# Reading a minibinder's interface with PyrR

The target is PyrR from Pseudomonadota, a bifunctional pyr operon transcriptional regulator and uracil phosphoribosyltransferase.

Target sequence: MPEVEPLLGELAEGLRRLLAERGVARPCLVGIHTGGVWVAQRLHAALGVAEPLGILDISFYRDDFTRVGMNPAVRPSQIPFEVDERDIVLVDDVLYTGRTIRAALNEIFDYGRPRRVLLAVLVDRGGRELPIQPDVAALRLALGPKEHVKLAGPEPLRLVRVRRDEG

The site consists mostly of loops, including target F60 and Y61 and much of the stretch from M70 to E82. A strand contributes D57, and helices contribute F65, D110 and Y111.

The starting design is a 76-residue minibinder: MSDIIKTAKIEAKLILKMLDNEDGIVKELNREVRDAIDDFFRNAEAGDEKSAIYYFRRALKLHRRWQKALLKAKRQ

Here is the predicted structure of the unmutated complex.
Amino acid sequence: MPEVEPLLGELAEGLRRLLAERGVARPCLVGIHTGGVWVAQRLHAALGVAEPLGILDISFYRDDFTRVGMNPAVRPSQIPFEVDERDIVLVDDVLYTGRTIRAALNEIFDYGRPRRVLLAVLVDRGGRELPIQPDVAALRLALGPKEHVKLAGPEPLRLVRVRRDEG
Amino acid sequence: MSDIIKTAKIEAKLILKMLDNEDGIVKELNREVRDAIDDFFRNAEAGDEKSAIYYFRRALKLHRRWQKALLKAKRQ
Repeated sequence: MPEVEPLLGELAEGLRRLLAERGVARPCLVGIHTGGVWVAQRLHAALGVAEPLGILDISFYRDDFTRVGMNPAVRPSQIPFEVDERDIVLVDDVLYTGRTIRAALNEIFDYGRPRRVLLAVLVDRGGRELPIQPDVAALRLALGPKEHVKLAGPEPLRLVRVRRDEG
Repeated sequence: MSDIIKTAKIEAKLILKMLDNEDGIVKELNREVRDAIDDFFRNAEAGDEKSAIYYFRRALKLHRRWQKALLKAKRQ
């Protein structure tokens, strides 16, 4: 797997260009727990964003949370800025089916009505189940359904590729 | 009791602490969040997980609205 630090640099540059193209001077960054928060922290620092970083725990907004085991550690969402009419950059580490992003959008809209939401991800691995695409991605992969990638961290940040087809 | 309900109880208690810390501000939404949390606990204790989850999701939505209103009130 590629090294994460160069990819973070690429993501920050891509996001900077996107924000300029869209006329976004004062973005609000929101990271999705847990890997998305690590990526968002790096982007926040690199871009010098004035608004404090927003953090989302989307566990209770997932459409399948009644089927999936819950992590007993609870990490409350924190949105330290008004959402109304703001340009929000939603940040995640790995984009797969799009279901995590849908859950995050549902939660964001409970806080207000943003002017827009842009999506930045470290890795787009394909395998979408919803019509959701990132506006910026540092690494694009075409993984099969039995291949996985995850961001390990917080120190160091490493991409780990796993194959489960051992049958 | 399912892991979902156990985790929801933990979050509900954190929400109640946040409401307590700002009890004198945005009183109507504060009460609405508490009412939804009370309904959640009542249904969880009755073993009605479907109803408990419904009221917990309602409490989350109301809590986000309360946080928005609180942020606005504190800026003035």

Its helix 1 lies against target F60, F65, T66, M70 and V74, while helix 3 runs from target F60 and F65 past Y111 to F81 and E82. All structures and effects on binding described here are inferred by computation, not observed. Each variant is made from, and compared with, the baseline, meaning the best design so far.

## Along helix 3

What does F56M do, given that binder F56 rests against target F60?

It is predicted to impair binding, so the baseline stays. The variant cannot be placed reliably on the target, leaving its contacts unknown. A flexible methionine may be a poor substitute for one aromatic ring meeting another.

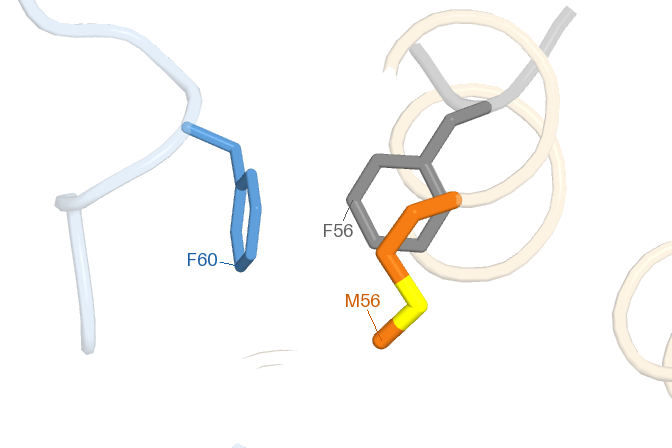
F56M beside target F60, with the old side chain in gray, the new one in orange and target residues in blue. Throughout, dashed lines are the polar contacts of just the one model drawn; the text counts only contacts that most of the models share.

Binder K68 forms a salt bridge with target D84. How does K68Y fare?

This variant is expected to be a weaker binder and is dropped. Its position on the target is uncertain, but a neutral tyrosine cannot preserve the charge pairing, which may account for the loss.

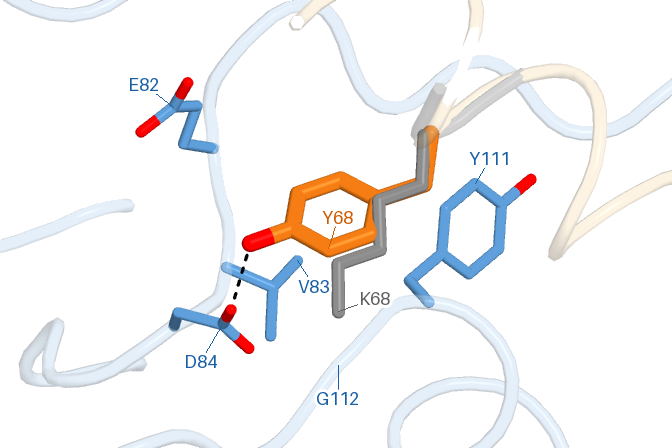
K68Y with target E82, D84 and Y111.

What follows from R64S, where the arginine forms a salt bridge with target E107, lies against D110 and Y111, and hydrogen-bonds to Y111?

Affinity is expected to fall sharply, and R64 stays. No dependable model of the complex emerges. Serine is probably too short to span these residues, and it has no charge to complement the acidic ones.

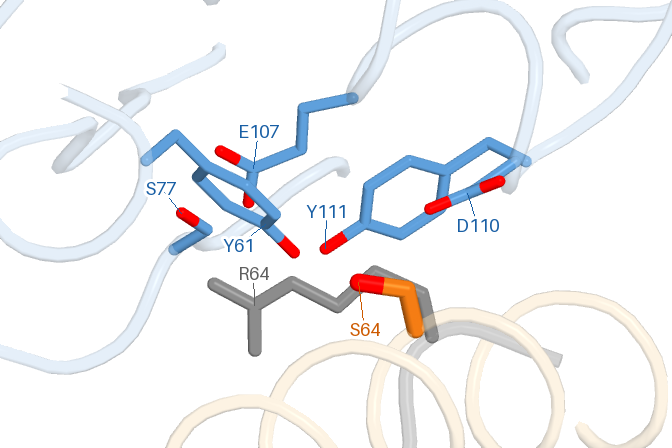
R64S with target Y61, E107, D110 and Y111.

Binder I53 touches target F65, and binder L71 touches target F81. What happens with I53Y/L71P?

The pair is predicted to bind far more weakly and is discarded, with no reliable placement to inspect. Proline lacks the backbone NH that a helix uses for hydrogen bonding, making it a plausible culprit, but neither substitution is tested alone.

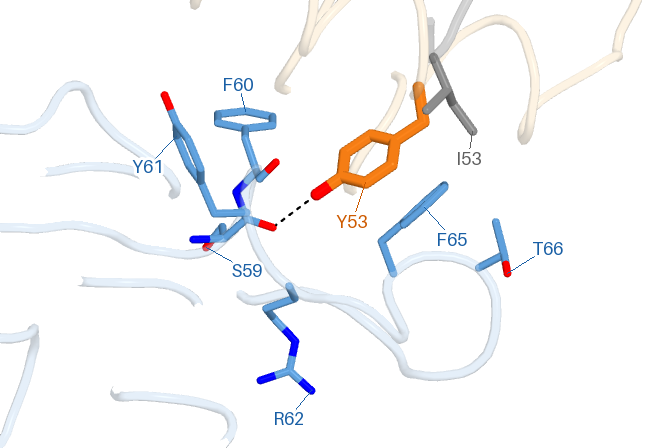
I53Y, one of the two substitutions, with target F60, R62, F65 and T66.

What if F56M/K68Y replaces both the ring against target F60 and the lysine paired with target D84?

Together they are predicted to impair binding, as each is separately, and the starting design remains the baseline. The new contacts are again uncertain, and nothing suggests that either substitution compensates for the other.

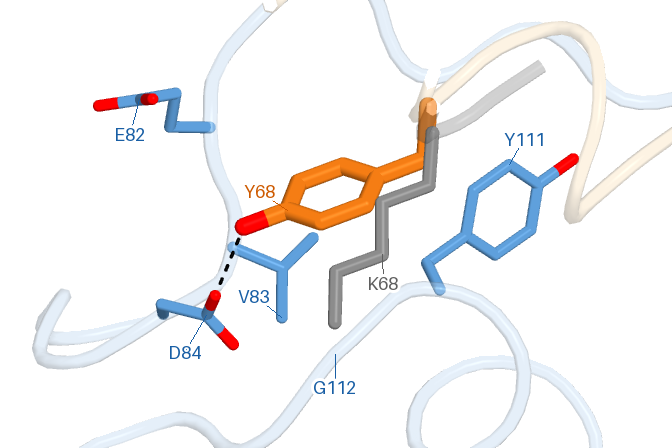
K68Y, made here alongside F56M, with target E82, D84 and Y111.

## The middle of helices 1 and 3

Binder E11, on helix 1, lies against target F60 and V74. What is the effect of E11M?

It is predicted to improve binding and enters the baseline. M11 keeps both contacts and adds target D57 and P76. An uncharged, flexible chain probably suits this largely nonpolar patch better than a carboxylate, especially near the acidic D57.

The interface also shifts elsewhere. Binder I15 and M18 reach target P76, and M18 also meets Q78. Binder K61 leaves target D110, while binder R64 loses its salt bridge to E107 and its hydrogen bond to Y111.

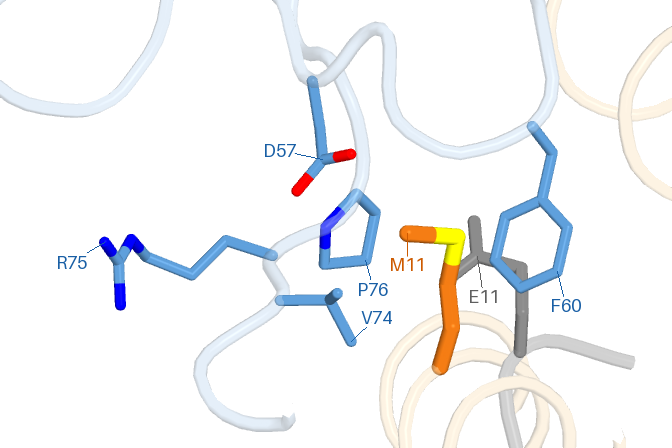
E11M with target D57, F60, V74 and P76.

Binder R64 now forms a salt bridge with target D110, hydrogen-bonds to Y61, and touches E107 and Y111. Binder Q67 hydrogen-bonds to target Y111 and the backbone of S77 and I79. How does R64M/Q67R compare?

It is expected to reduce affinity greatly and is not kept. The complex cannot be modelled with confidence. Methionine cannot supply arginine's polar bonds, and a longer residue at 67 may not fit against the loop, though the two effects cannot be separated.

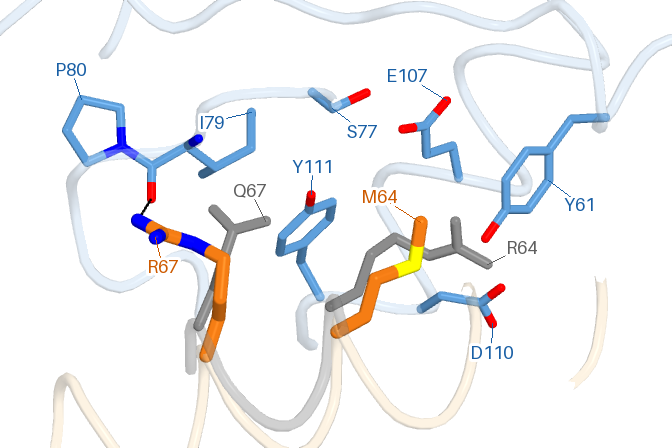
R64M/Q67R with target Y61, S77, I79, D110 and Y111.

What does F56Y do by adding a hydroxyl to the ring that meets target F60?

The variant is predicted to bind more weakly, so F56 stays. No trustworthy structure shows why. Since methionine and tyrosine both fall short, the position may prefer a ring that is wholly nonpolar.

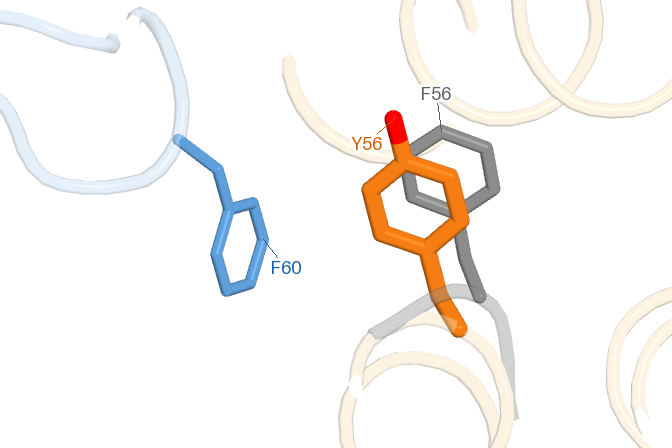
F56Y beside target F60.

## The flanks of the interface

Near the start of helix 1, binder I4 contacts target T66 and M70. What comes of I4E?

Predicted binding is about the same, and the baseline keeps I4. E4 only grazes target F60, F65 and M70, suggesting that close packing here contributes little.

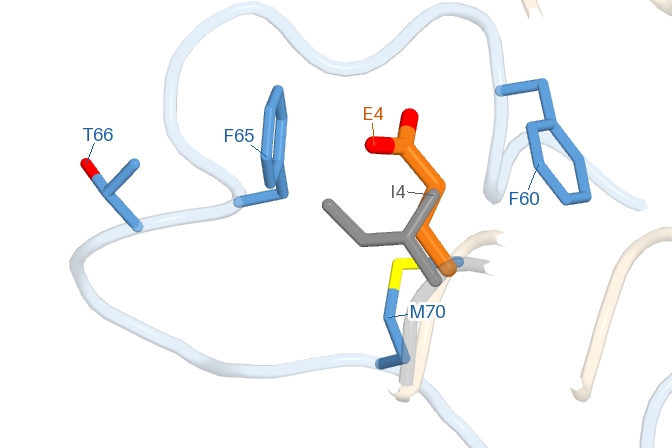
I4E with target F60, F65, T66 and M70.

Toward the end of helix 3, binder K72 brushes target E82. How does K72I fare?

Affinity is expected to be essentially unchanged, and the substitution is not carried forward. I72 makes similarly faint contact with E82, while binder R75 settles against that residue. Position 72 seems too peripheral for this exchange to matter.

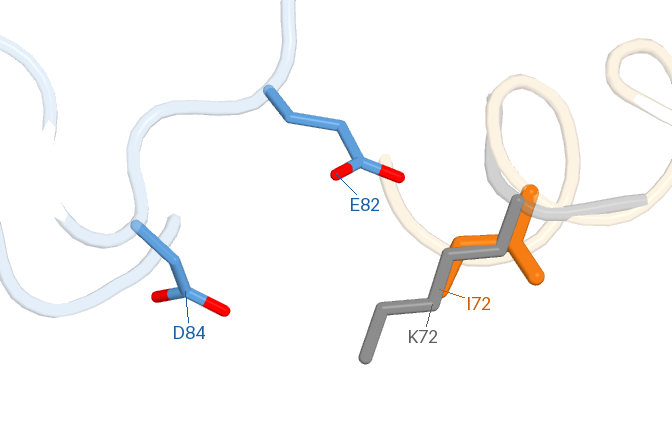
K72I with target E82 and D84.

What happens with I4V/L14Q, where binder I4 touches target T66 and M70 and binder L14 touches target P76?

The pair is expected to enhance affinity and becomes the baseline. V4 lies against target F65 and M70, while Q14 keeps the P76 contact and hydrogen-bonds to the backbone of target V74. Binder R64 loses its packing against target Y61 and E107, as does binder Q67 against Y111. The added hydrogen bond could help, but neither substitution can be credited alone.

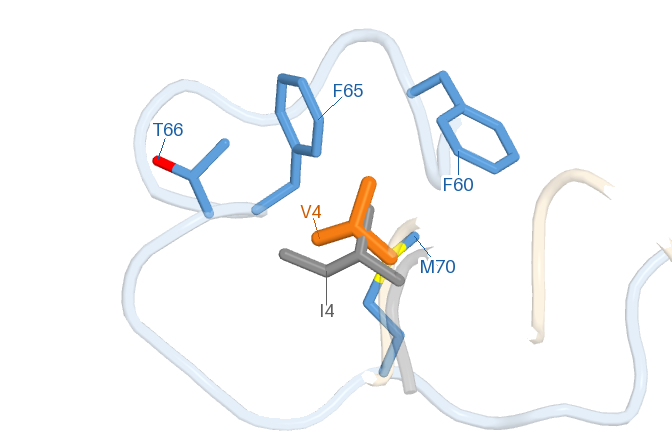
I4V, made alongside L14Q, with target F60, F65, T66 and M70.

With binder Q14 bonded to the target V74 backbone and resting on P76, what does Q14Y do?

It is predicted to leave binding much as it is, so Q14 remains. Y14 touches P76 without making the hydrogen bond. Either that bond is worth little, or the ring's contact with proline offsets its loss.

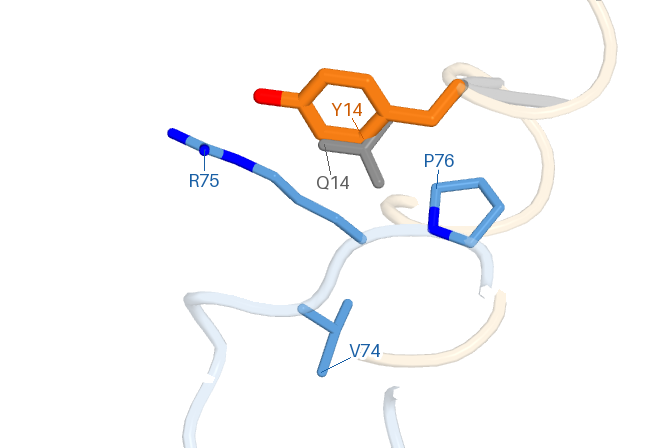
Q14Y with target V74, R75 and P76.

## Around target F60

Binder I53 has no consistent target contact in the present baseline. What is the result of I53M?

This variant is predicted to bind more tightly, and M53 is carried forward. The methionine reaches target F60, probably because its longer, unbranched chain can extend to a ring that isoleucine misses.

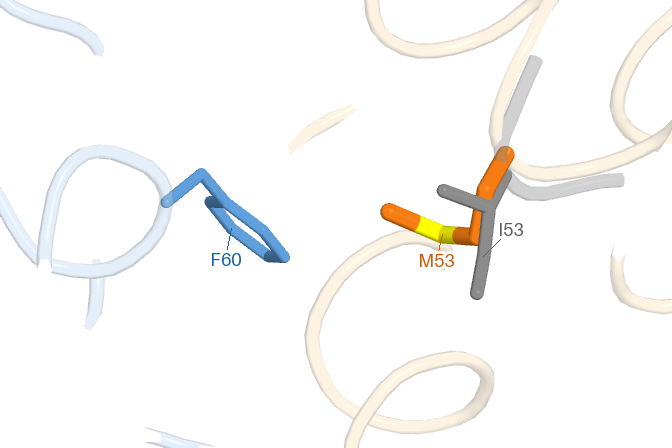
I53M beside target F60.

Binder V4 touches target F65 and M70, whereas binder R65 has no regular partner on the target. How does V4E/R65D compare?

It is expected to be a stronger binder, and both substitutions join the baseline. E4 only skims target F60, F65 and M70, and D65 makes no lasting contact, so the contacts do not explain the gain. The earlier I4E variant makes little difference, which hints at a role for R65D, but that substitution is never isolated.

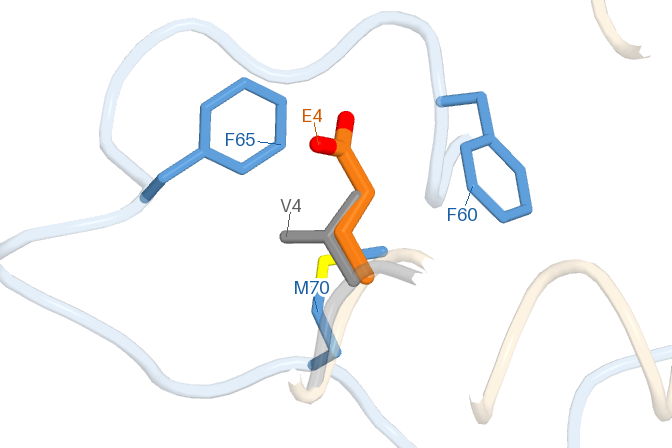
V4E, made alongside R65D, with target F60, F65 and M70.

Binder M11 sits among target D57, F60, V74 and P76. What follows from M11Q?

It is predicted to impair binding severely, and M11 stays. Q11 hydrogen-bonds to D57 but gives up the methionine's packing. Binder T7 shifts from target V74 to P72, and binder R75 gains a salt bridge with target E82. Both glutamine and glutamate trail methionine despite their similar length, which suggests that nonpolar character matters most here.

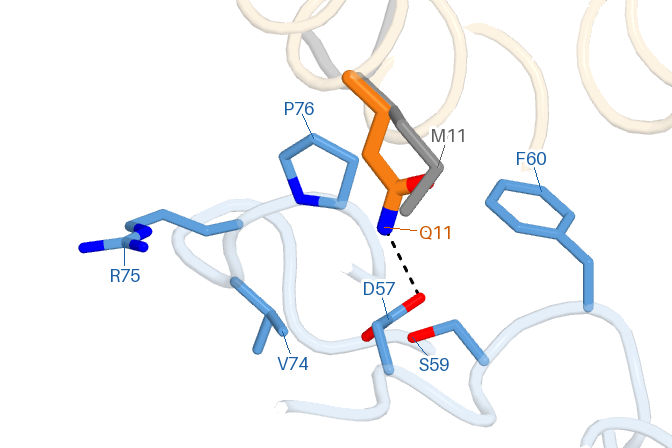
M11Q with target D57, F60, V74 and P76.

## The whole interface

The best design overall is the baseline reached with V4E/R65D. It carries I4E/E11M/L14Q/I53M/R65D relative to the start, is predicted to bind far more tightly, and has a confidently modelled interface.

Final sequence: MSDEIKTAKIMAKQILKMLDNEDGIVKELNREVRDAIDDFFRNAEAGDEKSAMYYFRRALKLHRDWQKALLKAKRQ

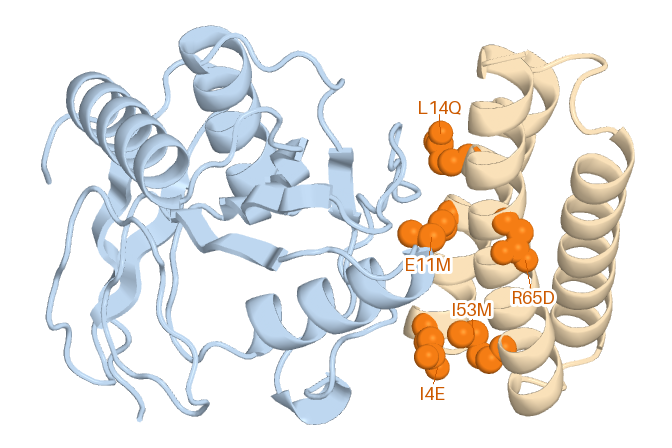
The final complex, with the target in pale blue, the binder in pale orange and the side chains that differ from the start as orange spheres.

The predictions favor a binder that covers target F60 and the P72, V74 and P76 loop surface with largely nonpolar side chains. Methionine at binder position 11 spans both areas, while methionine at 53 and phenylalanine at 56 meet F60 from helix 3. Binder T7, A8, I10, I15 and M18 extend this surface, although they are not varied.

Farther along helix 3, the models favor polar partners. Arginine at 64 pairs with target D110 and hydrogen-bonds to Y61, and glutamine at 67 bonds to target Y111 and the S77 and I79 backbone. Beyond them, lysine is preferred to tyrosine at 68, and leucine at 71 covers target P80 and F81. Support for Q67 and L71 is less direct, since each changes only in a pair.

Binder positions 4, 14 and 72 appear more tolerant. The predictions argue against a polar residue at 11, methionine or tyrosine at 56, giving up the arginine at 64 and, more tentatively, proline within helix 3.